Biochemist: What is the target?

Structural biologist: Holo-ACP synthase from Nostocales, possibly just one domain of it. The enzyme attaches a phosphopantetheine arm to acyl carrier protein. The site spans a strand near the N-terminus, the neighbouring sheet face and a helical patch rich in positive charge. The structures and outcomes here all come from structure prediction, and no binding has been measured.

Biochemist: The target sequence is: MFKHEITIVVNSHIQQLIEPTNKKWENQYLTANEWRMSELSGNYIQYIAGRFAAKKAARKILGIKSCSPSHWLDIEILRLSTGQPIVLLSGKCQQIAVDMGLKNWLVSISHVQTYAVASAIAHTGYGTC

The starting design, an 81-residue minibinder, is: MSFFYFLSARSLLRILKRSPKASALDIAREIERELNSGRTVRIETEDGIKTYRVRARIEPDDDEDFGSGEDVDIHVTLELV

Backbone model:
């Protein structure tokens, strides 16, 4: 099985969402690790937009409807020391992936000043070589 | 073996740089056009290496909590050749 989704997110929309008066929403959608990594970024908005694009793509791969905010925290987009983004699943999202037989996740993120785009791939694959 | 060689960060960045002021839908249409251009990929599966044709379709964003109305999703499928 091979699942692939691409999501494009508008960076100015992210900027509006994370305004100081809306900080409550930030805690519902990014994990503490993701927030800590965003504070270390030289371009805070692009960083967050890229994560949202990746989380949205991963959610669509899992077939999860948009009405449950808990899935956003169950999908973590972190970085390896090389800078390569990775997908870590927990909770209900992890169980859904297991039930679908999706074992391997790959993600790519690119952005410019106005947009972020993420490509997420999940597959059943047995081995990397 | 790289599952990203047809949709690498390099390819995404190239598309984004060509249209820095376009709408998200315009960017999505360019990605859709490029993926539907007859592109094929070779993927190692449990049954050996197989060749697939890439297909892409733009879909409306259904995220009501964080949807701006301008976010765009692209559904990508692989058709065995």
């Amino acid at each position: 099985m091979f699942k692939h989704e691409i999501t494009i997110v508008v960076n100015s929309h992210i900027q509006q969402l994370i305004e100081p008066t809306n900080k409550k929403w930030e805690n519902q959608y990014l994990t503490a690790n993701e927030w800590r990594m965003s504070e270390l970024s030289g371009n805070y908005i692009q960083y967050i937009a890229g994560r949202f694009a990746a989380k949205k793509a991963a959610r669509k791969i899992l077939g999860i409807k948009s009405c449950s905010p808990s899935h956003w925290l169950d999908i973590e987009i972190l970085r390896l020391s090389t800078g390569q983004p990775i997908v870590l699943l927990s909770g209900k999202c992890q169980q859904i992936a297991v039930d679908m037989g999706l074992k391997n996740w790959l993600v790519s993120i690119s952005h410019v000043q106005t947009y972020a785009v993420a490509s997420a791939i999940a597959h059943t694959g047995y081995g990397t070589c | 073996m790289s599952f990203f060689y047809f949709l690498s960060a390099r390819s995404l960045l190239r598309i984004l740089k060509r249209s820095p002021k376009a709408s998200a839908l315009d960017i999505a249409r360019e990605i859709e056009r490029e993926l539907n251009s007859g592109r094929t990929v070779r993927i190692e599966t449990e049954d050996g290496i197989k060749t697939y044709r890439v297909r892409a379709r733009i879909e409306p964003d259904d995220d009501e909590d964080f949807g701006s109305g301008e976010d765009v999703d692209i559904h990508v499928t692989l058709e065995l050749v």

That is our reference until something beats it, and every swap is in the binder. What do K50R and H75S do?

Structural biologist: K50, in strand 2, has no lasting target contact; H75, in strand 3, lies against target E5 and hydrogen-bonds to it. Predicted binding is about unchanged. R50 makes no steady contact either, and serine keeps the hydrogen bond, so the ring seems dispensable.

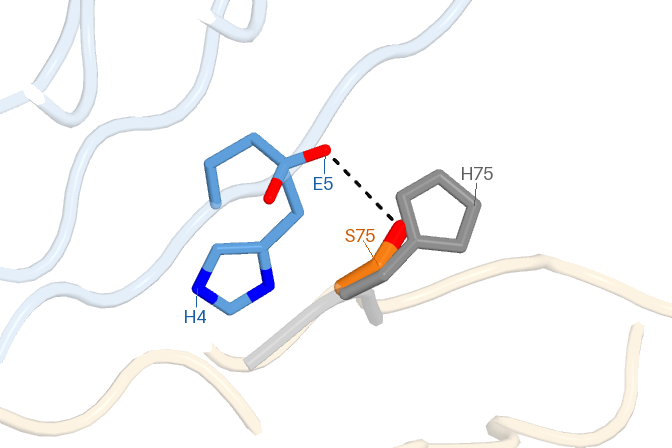
H75S near target H4 and E5, with the old side chain gray, the new one orange and target residues blue. These views use one predicted model apiece and draw its polar contacts as dashes; the discussion ignores those that don't recur across predictions.

Biochemist: And L12M with E70D?

Structural biologist: L12, in helix 1, rests on target S108 and V117, while loop residue E70 grazes target V10. The mutant comes out about level in the prediction. Methionine also reaches target S110 and S119, to no evident benefit, and D70 stays peripheral.

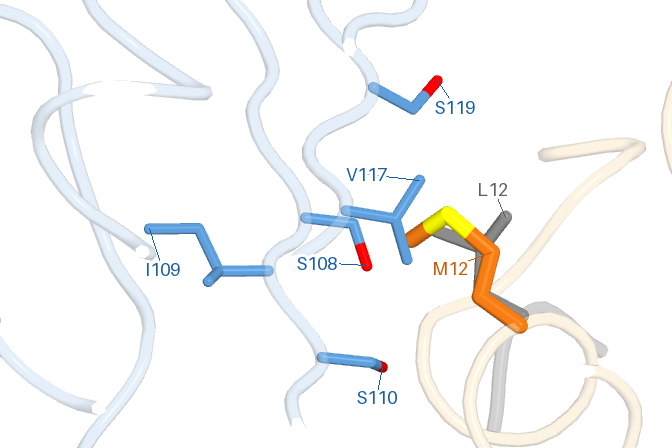
L12M among target S108, S110, V117 and S119.

Biochemist: What if H75S is paired with F3R?

Structural biologist: F3, in the opening loop, touches target H123, and H75 meets target E5. By the model, binding is about as likely as before. R3 finds no stable partner, while S75 again bonds to E5. Neither ring appears essential.

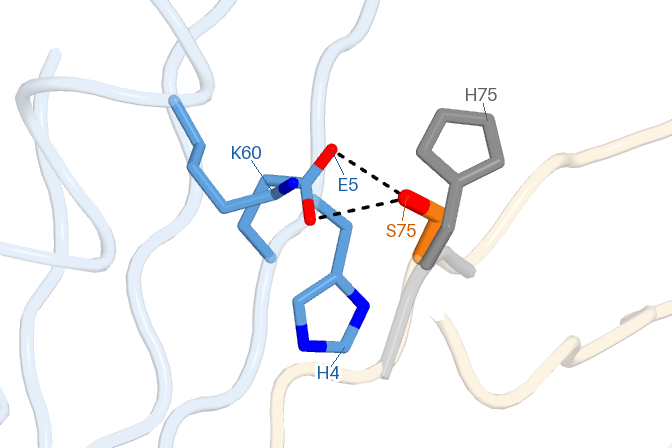
H75S with target H4, E5 and K60.

Biochemist: How about A22G and E44R?

Structural biologist: Loop residue A22 hydrogen-bonds through its backbone to target Y115; E44, in strand 1, has no steady partner. This mutant outperforms in silico and becomes the reference. G22 keeps the bond, R44 pairs backbones with target G127, and binder E46 gains a hydrogen bond to target Y126. Engaging the target's tail may help, but neither swap is isolated.

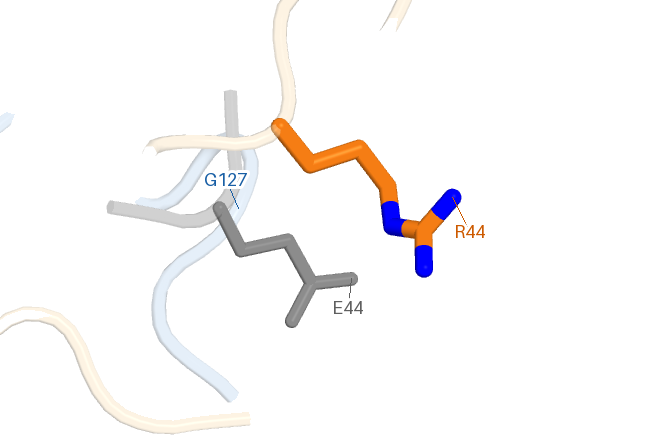
E44R near target G127, with the old binder laid onto the new pose.

Biochemist: From there, G22M and V76S?

Structural biologist: G22 has that bond to target Y115. V76, in strand 3, pairs backbones with target H4 and nestles against H4 and I6. Predicted binding is weaker. Both backbone bonds survive, and serine adds a hydrogen bond to H4 but loses I6. Giving up nonpolar contact is a plausible cost, though M22 may contribute.

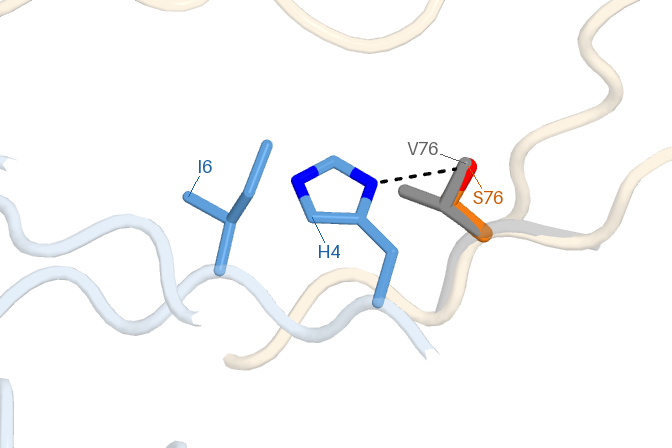
V76S beside target H4 and I6.

Biochemist: What about A9S with R44E?

Structural biologist: A9, in helix 1, makes a backbone hydrogen bond to target S110, and R44 pairs with target G127. There is little change in silico. S9 preserves its bond, whereas E44 merely brushes target Y126. That argues against R44 being crucial, so the reference may owe something to G22.

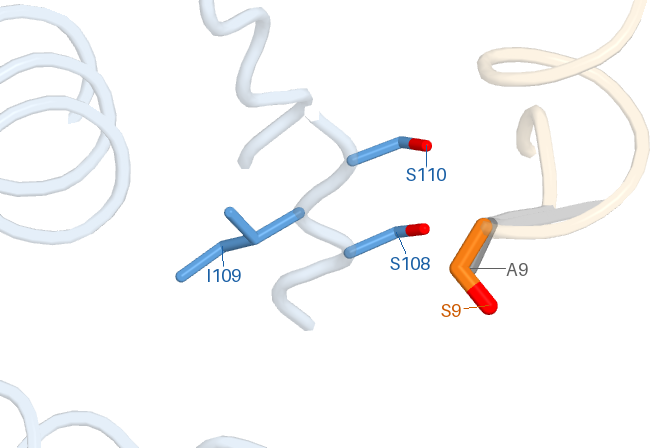
A9S near target S108, I109 and S110.

Biochemist: Next, D71E and V76N?

Structural biologist: D71, in the loop before strand 3, touches target V9, hydrogen-bonds to the backbone of V10 and forms a salt bridge with K56. V76 covers target H4 and I6. The mutant comes out behind in the prediction. E71 trades its V10 and K56 links for a hydrogen bond to target H13, and N76 loses I6. Glutamate may be too long and asparagine too polar; either could be responsible.

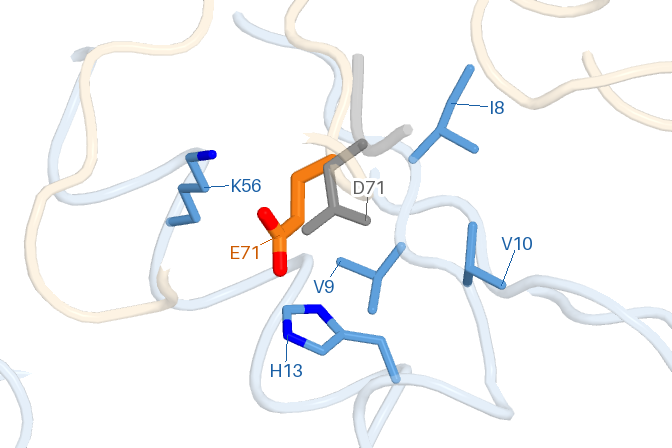
D71E with target V9, V10, H13 and K56.

Biochemist: And G67D with I74W?

Structural biologist: Loop residue G67 skims target K56. I74, in strand 3, meets target I6 through both backbone and side chain. By the model, this mutant is far less likely to bind. D67 has no steady partner. Tryptophan reaches target I8 as well, but binder L12 and L16 lose contact with target S108 and S110, respectively. Its bulk may displace helix 1, although replacing glycine could also strain the loop.

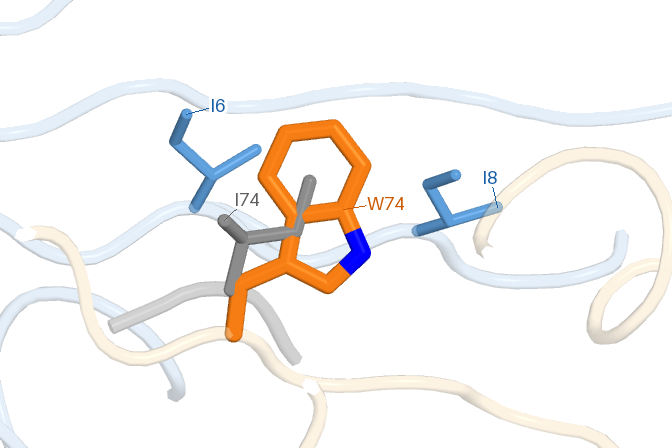
I74W against target I6 and I8.

Biochemist: What happens with D62E and V72A?

Structural biologist: Loop residue D62 forms a salt bridge with target R59; V72, in strand 3, pairs backbones with target I8. Predicted binding hardly moves. E62 drops the bridge and only grazes target K65, while alanine keeps the pairing and touches I8. That bridge looks optional.

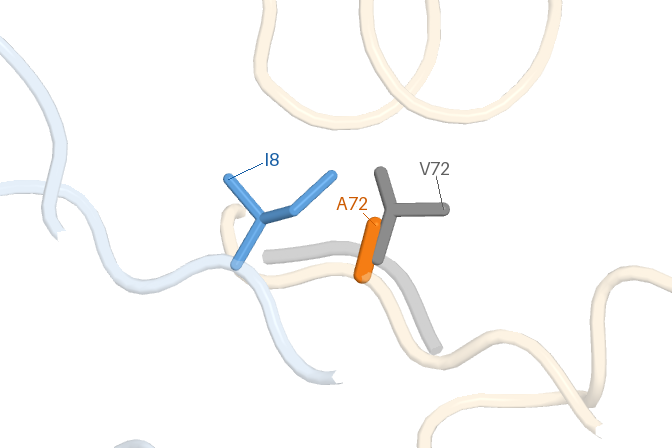
V72A beside target I8.

Biochemist: And P20A with I74V?

Structural biologist: Loop residue P20 lightly touches target T114, and I74 pairs with and leans on target I6. The mutant comes out ahead in the prediction, so both swaps enter the reference. A20 brushes target T114 and Y115, and valine retains the I6 contacts. A smaller strand-friendly residue may fit better, or losing proline may relax the loop; the contacts don't settle it.

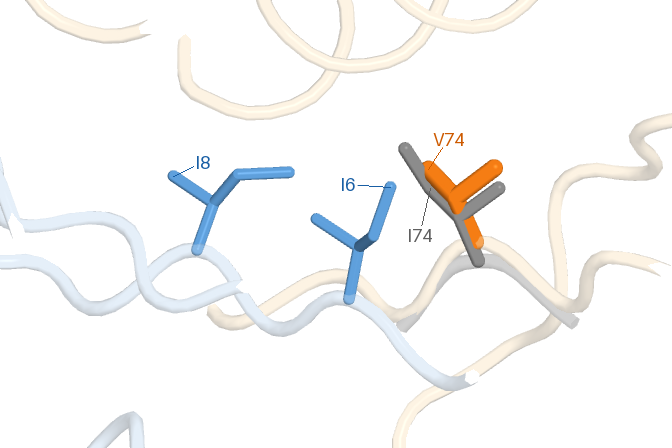
I74V beside target I6 and I8.

Biochemist: On that background, F6R and L13Y?

Structural biologist: F6, in the opening loop, now spreads over target L106, V107, S108, S119 and I121. L13, in helix 1, skims target S110, H111 and V112. They perform much like the reference in silico. R6 exchanges that packing for a hydrogen bond to S108, while Y13 leans on V112 and makes a backbone bond to S110. Gains and losses may cancel.

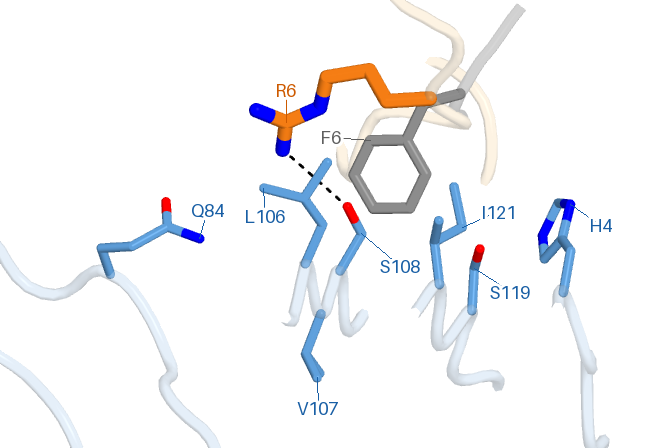
F6R with target residues including L106, S108, S119 and I121.

Biochemist: What about A28F and D65V?

Structural biologist: A28, in helix 2, just reaches target I8; loop residue D65 grazes target S66, C67, S68 and W72. Predicted binding is far weaker. The model cannot place the binder reliably, so there are no new contacts to interpret. Phenylalanine might crowd the core, or valine might upset the acidic loop.

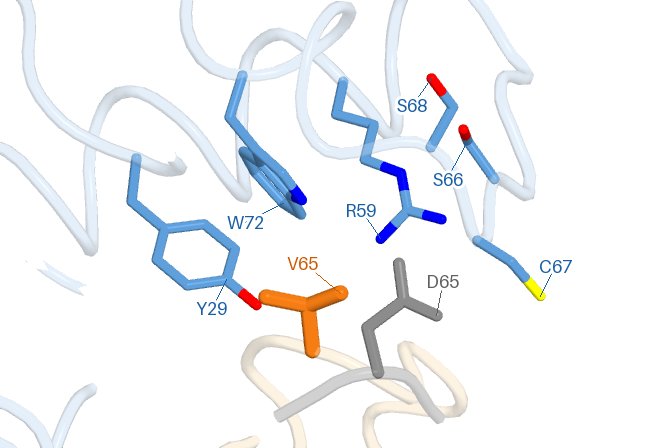
D65V near target S66, C67, S68 and W72, with the variant laid onto the earlier design's pose.

Biochemist: And I31F with V76Y?

Structural biologist: I31, in helix 2, sits on target I6 and I8, and V76 pairs with and touches target H4. This mutant underperforms badly in silico. F31 keeps I6 but moves from I8 to target V117, and Y76 still touches H4 but loses the backbone pairing. The added bulk probably prises the strands apart, though I can't separate the swaps.

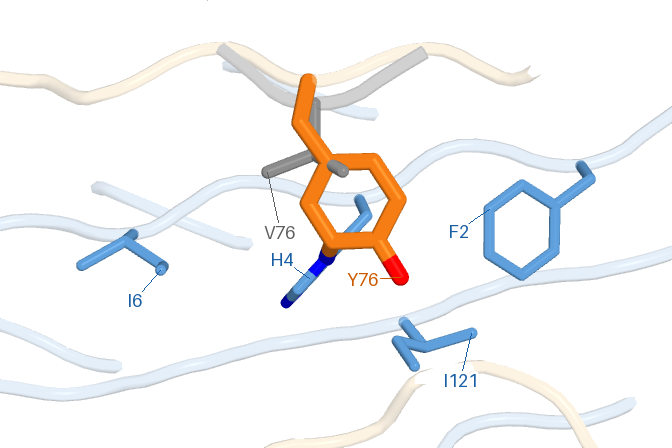
V76Y among target F2, H4, I6 and I121.

Biochemist: How does F3R fare with R44L?

Structural biologist: In this reference F3 contacts target F2 and I121, and R44 only brushes target Y126. The prediction is essentially a tie. R3 again has no lasting contact, and L44 pairs backbones with target G127, which evidently needs no positive charge.

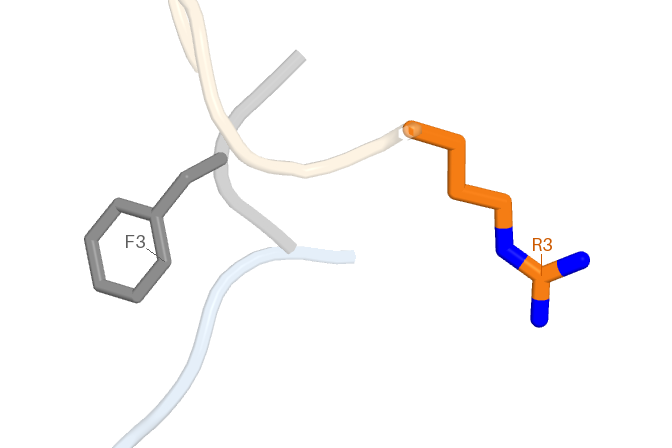
F3R, with the old binder laid onto the new pose and no target residue close enough to draw.

Biochemist: And E59S with V72A?

Structural biologist: E59, in strand 2, forms a salt bridge with target K60 but lies near the like-charged target E5. V72 pairs with target I8. Binding is about equally likely, by the model. Serine sheds attraction and repulsion together, perhaps a fair trade, and alanine again preserves the pairing.

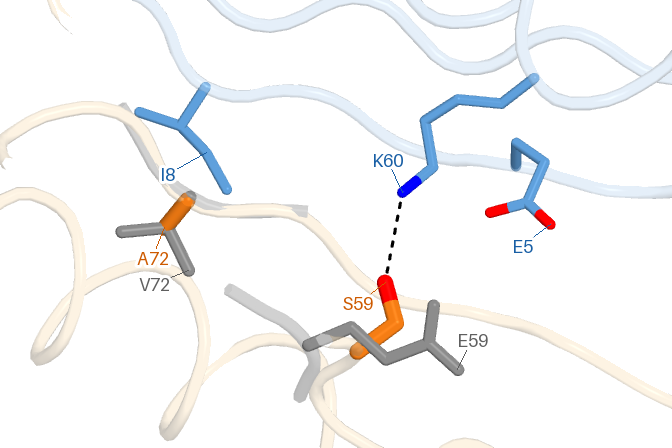
V72A and E59S with target E5, I8 and K60.

Biochemist: What of L16S and A28S?

Structural biologist: L16, in helix 1, covers target S110, H111, V112 and V117; A28 grazes target I8. The mutant falls behind in the prediction. S16 hardly reaches that patch, and binder G22 and A24 lose their hold on target Y115. S28 touches I8 as lightly as alanine did, so the missing leucine is the likelier cause.

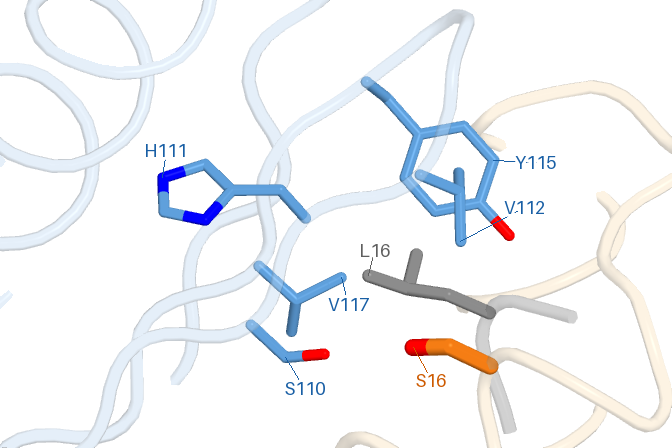
L16S facing target S110, H111, V112, Y115 and V117.

Biochemist: And F6Y with L12F?

Structural biologist: F6 lies across the target's sheet around L106 and I121, and L12 rests on target S108 and V117. The model makes this mutant less likely to bind. Y6 has no steady contact, F12 shifts from S108 toward target I6 and S119, and binder L7 loses its backbone bond to S108. Since flexible methionine is tolerated at 12, a rigid ring may be the difficulty.

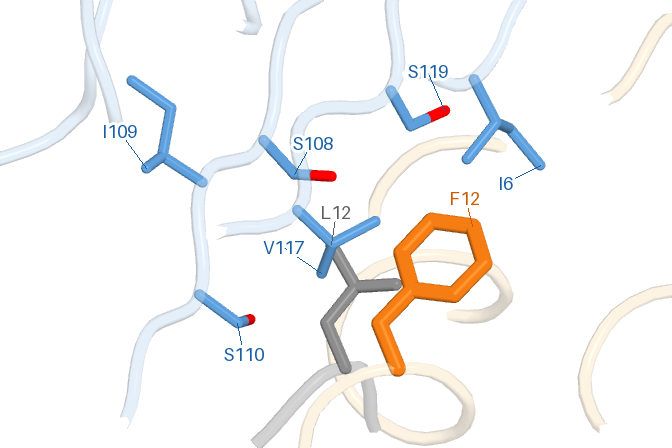
L12F among target I6, S108, V117 and S119.

Biochemist: What about F6R with S23T?

Structural biologist: F6 has those same sheet contacts, and loop residue S23 skims target Y115. Predicted binding stays about the same. T23 is similarly marginal, and this time R6 has no steady partner. The packing of F6 therefore seems expendable, which further implicates L12F in the previous mutant.

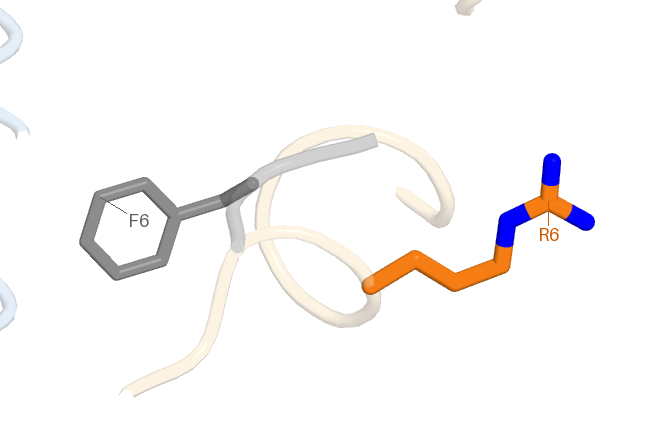
F6R, with the old binder laid onto the new pose and no target residue near enough to show.

Biochemist: And D62W with L78D?

Structural biologist: D62 now only grazes target K65, while L78, in strand 3, rests on target F2. The mutant underperforms in silico. W62 lies along target K60 and K65, and D78 stays against F2. A charge is probably a poor partner for that ring, although removing an acid beside lysines could also cost something.

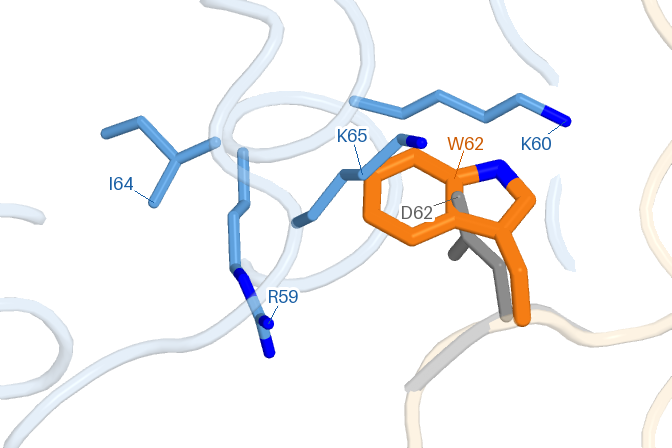
D62W near target R59, K60, I64 and K65.

Biochemist: Which design is best overall?

Structural biologist: The one carrying P20A, A22G, E44R and I74V. Its predicted binding is stronger than the start's, with a confidently modelled interface. Its sequence is: MSFFYFLSARSLLRILKRSAKGSALDIAREIERELNSGRTVRIRTEDGIKTYRVRARIEPDDDEDFGSGEDVDVHVTLELV

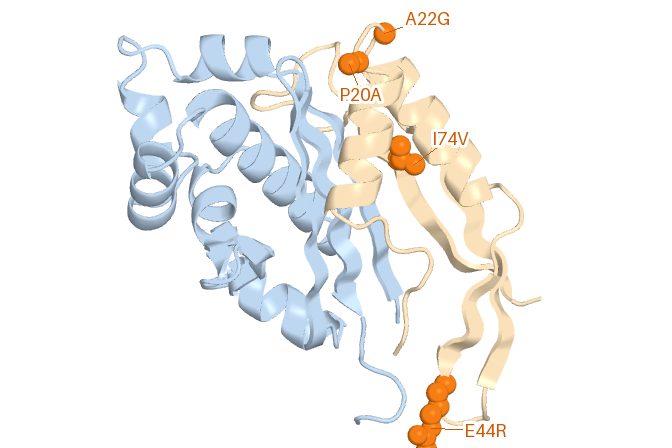
The final complex, with the target pale blue, the binder pale orange and side chains that differ from the start as orange spheres.

Biochemist: So what does this target want from a binder?

Structural biologist: The predictions favor a strand that pairs binder positions 72, 74 and 76 with target I8, I6 and H4. They favor compact nonpolar side chains there: valine or alanine at 72, valine at 74 and 76. Around that strand, they keep isoleucine at 31, leucine at 16 and 78, leucine or methionine at 12, and aspartate at 71 facing target K56. Glycine at 22 and alanine at 20 belong to the favored design, while positions 3, 44, 59 and 75 look tolerant.

All swaps come in pairs, so the warnings are inferences. The predictions disfavor aromatic bulk at 12, 28, 31, 74 and 76, polar replacements at 16, 76 and 78, and a longer acid at 71. They appear to reward close nonpolar fit around an intact strand pairing more than simply adding contacts.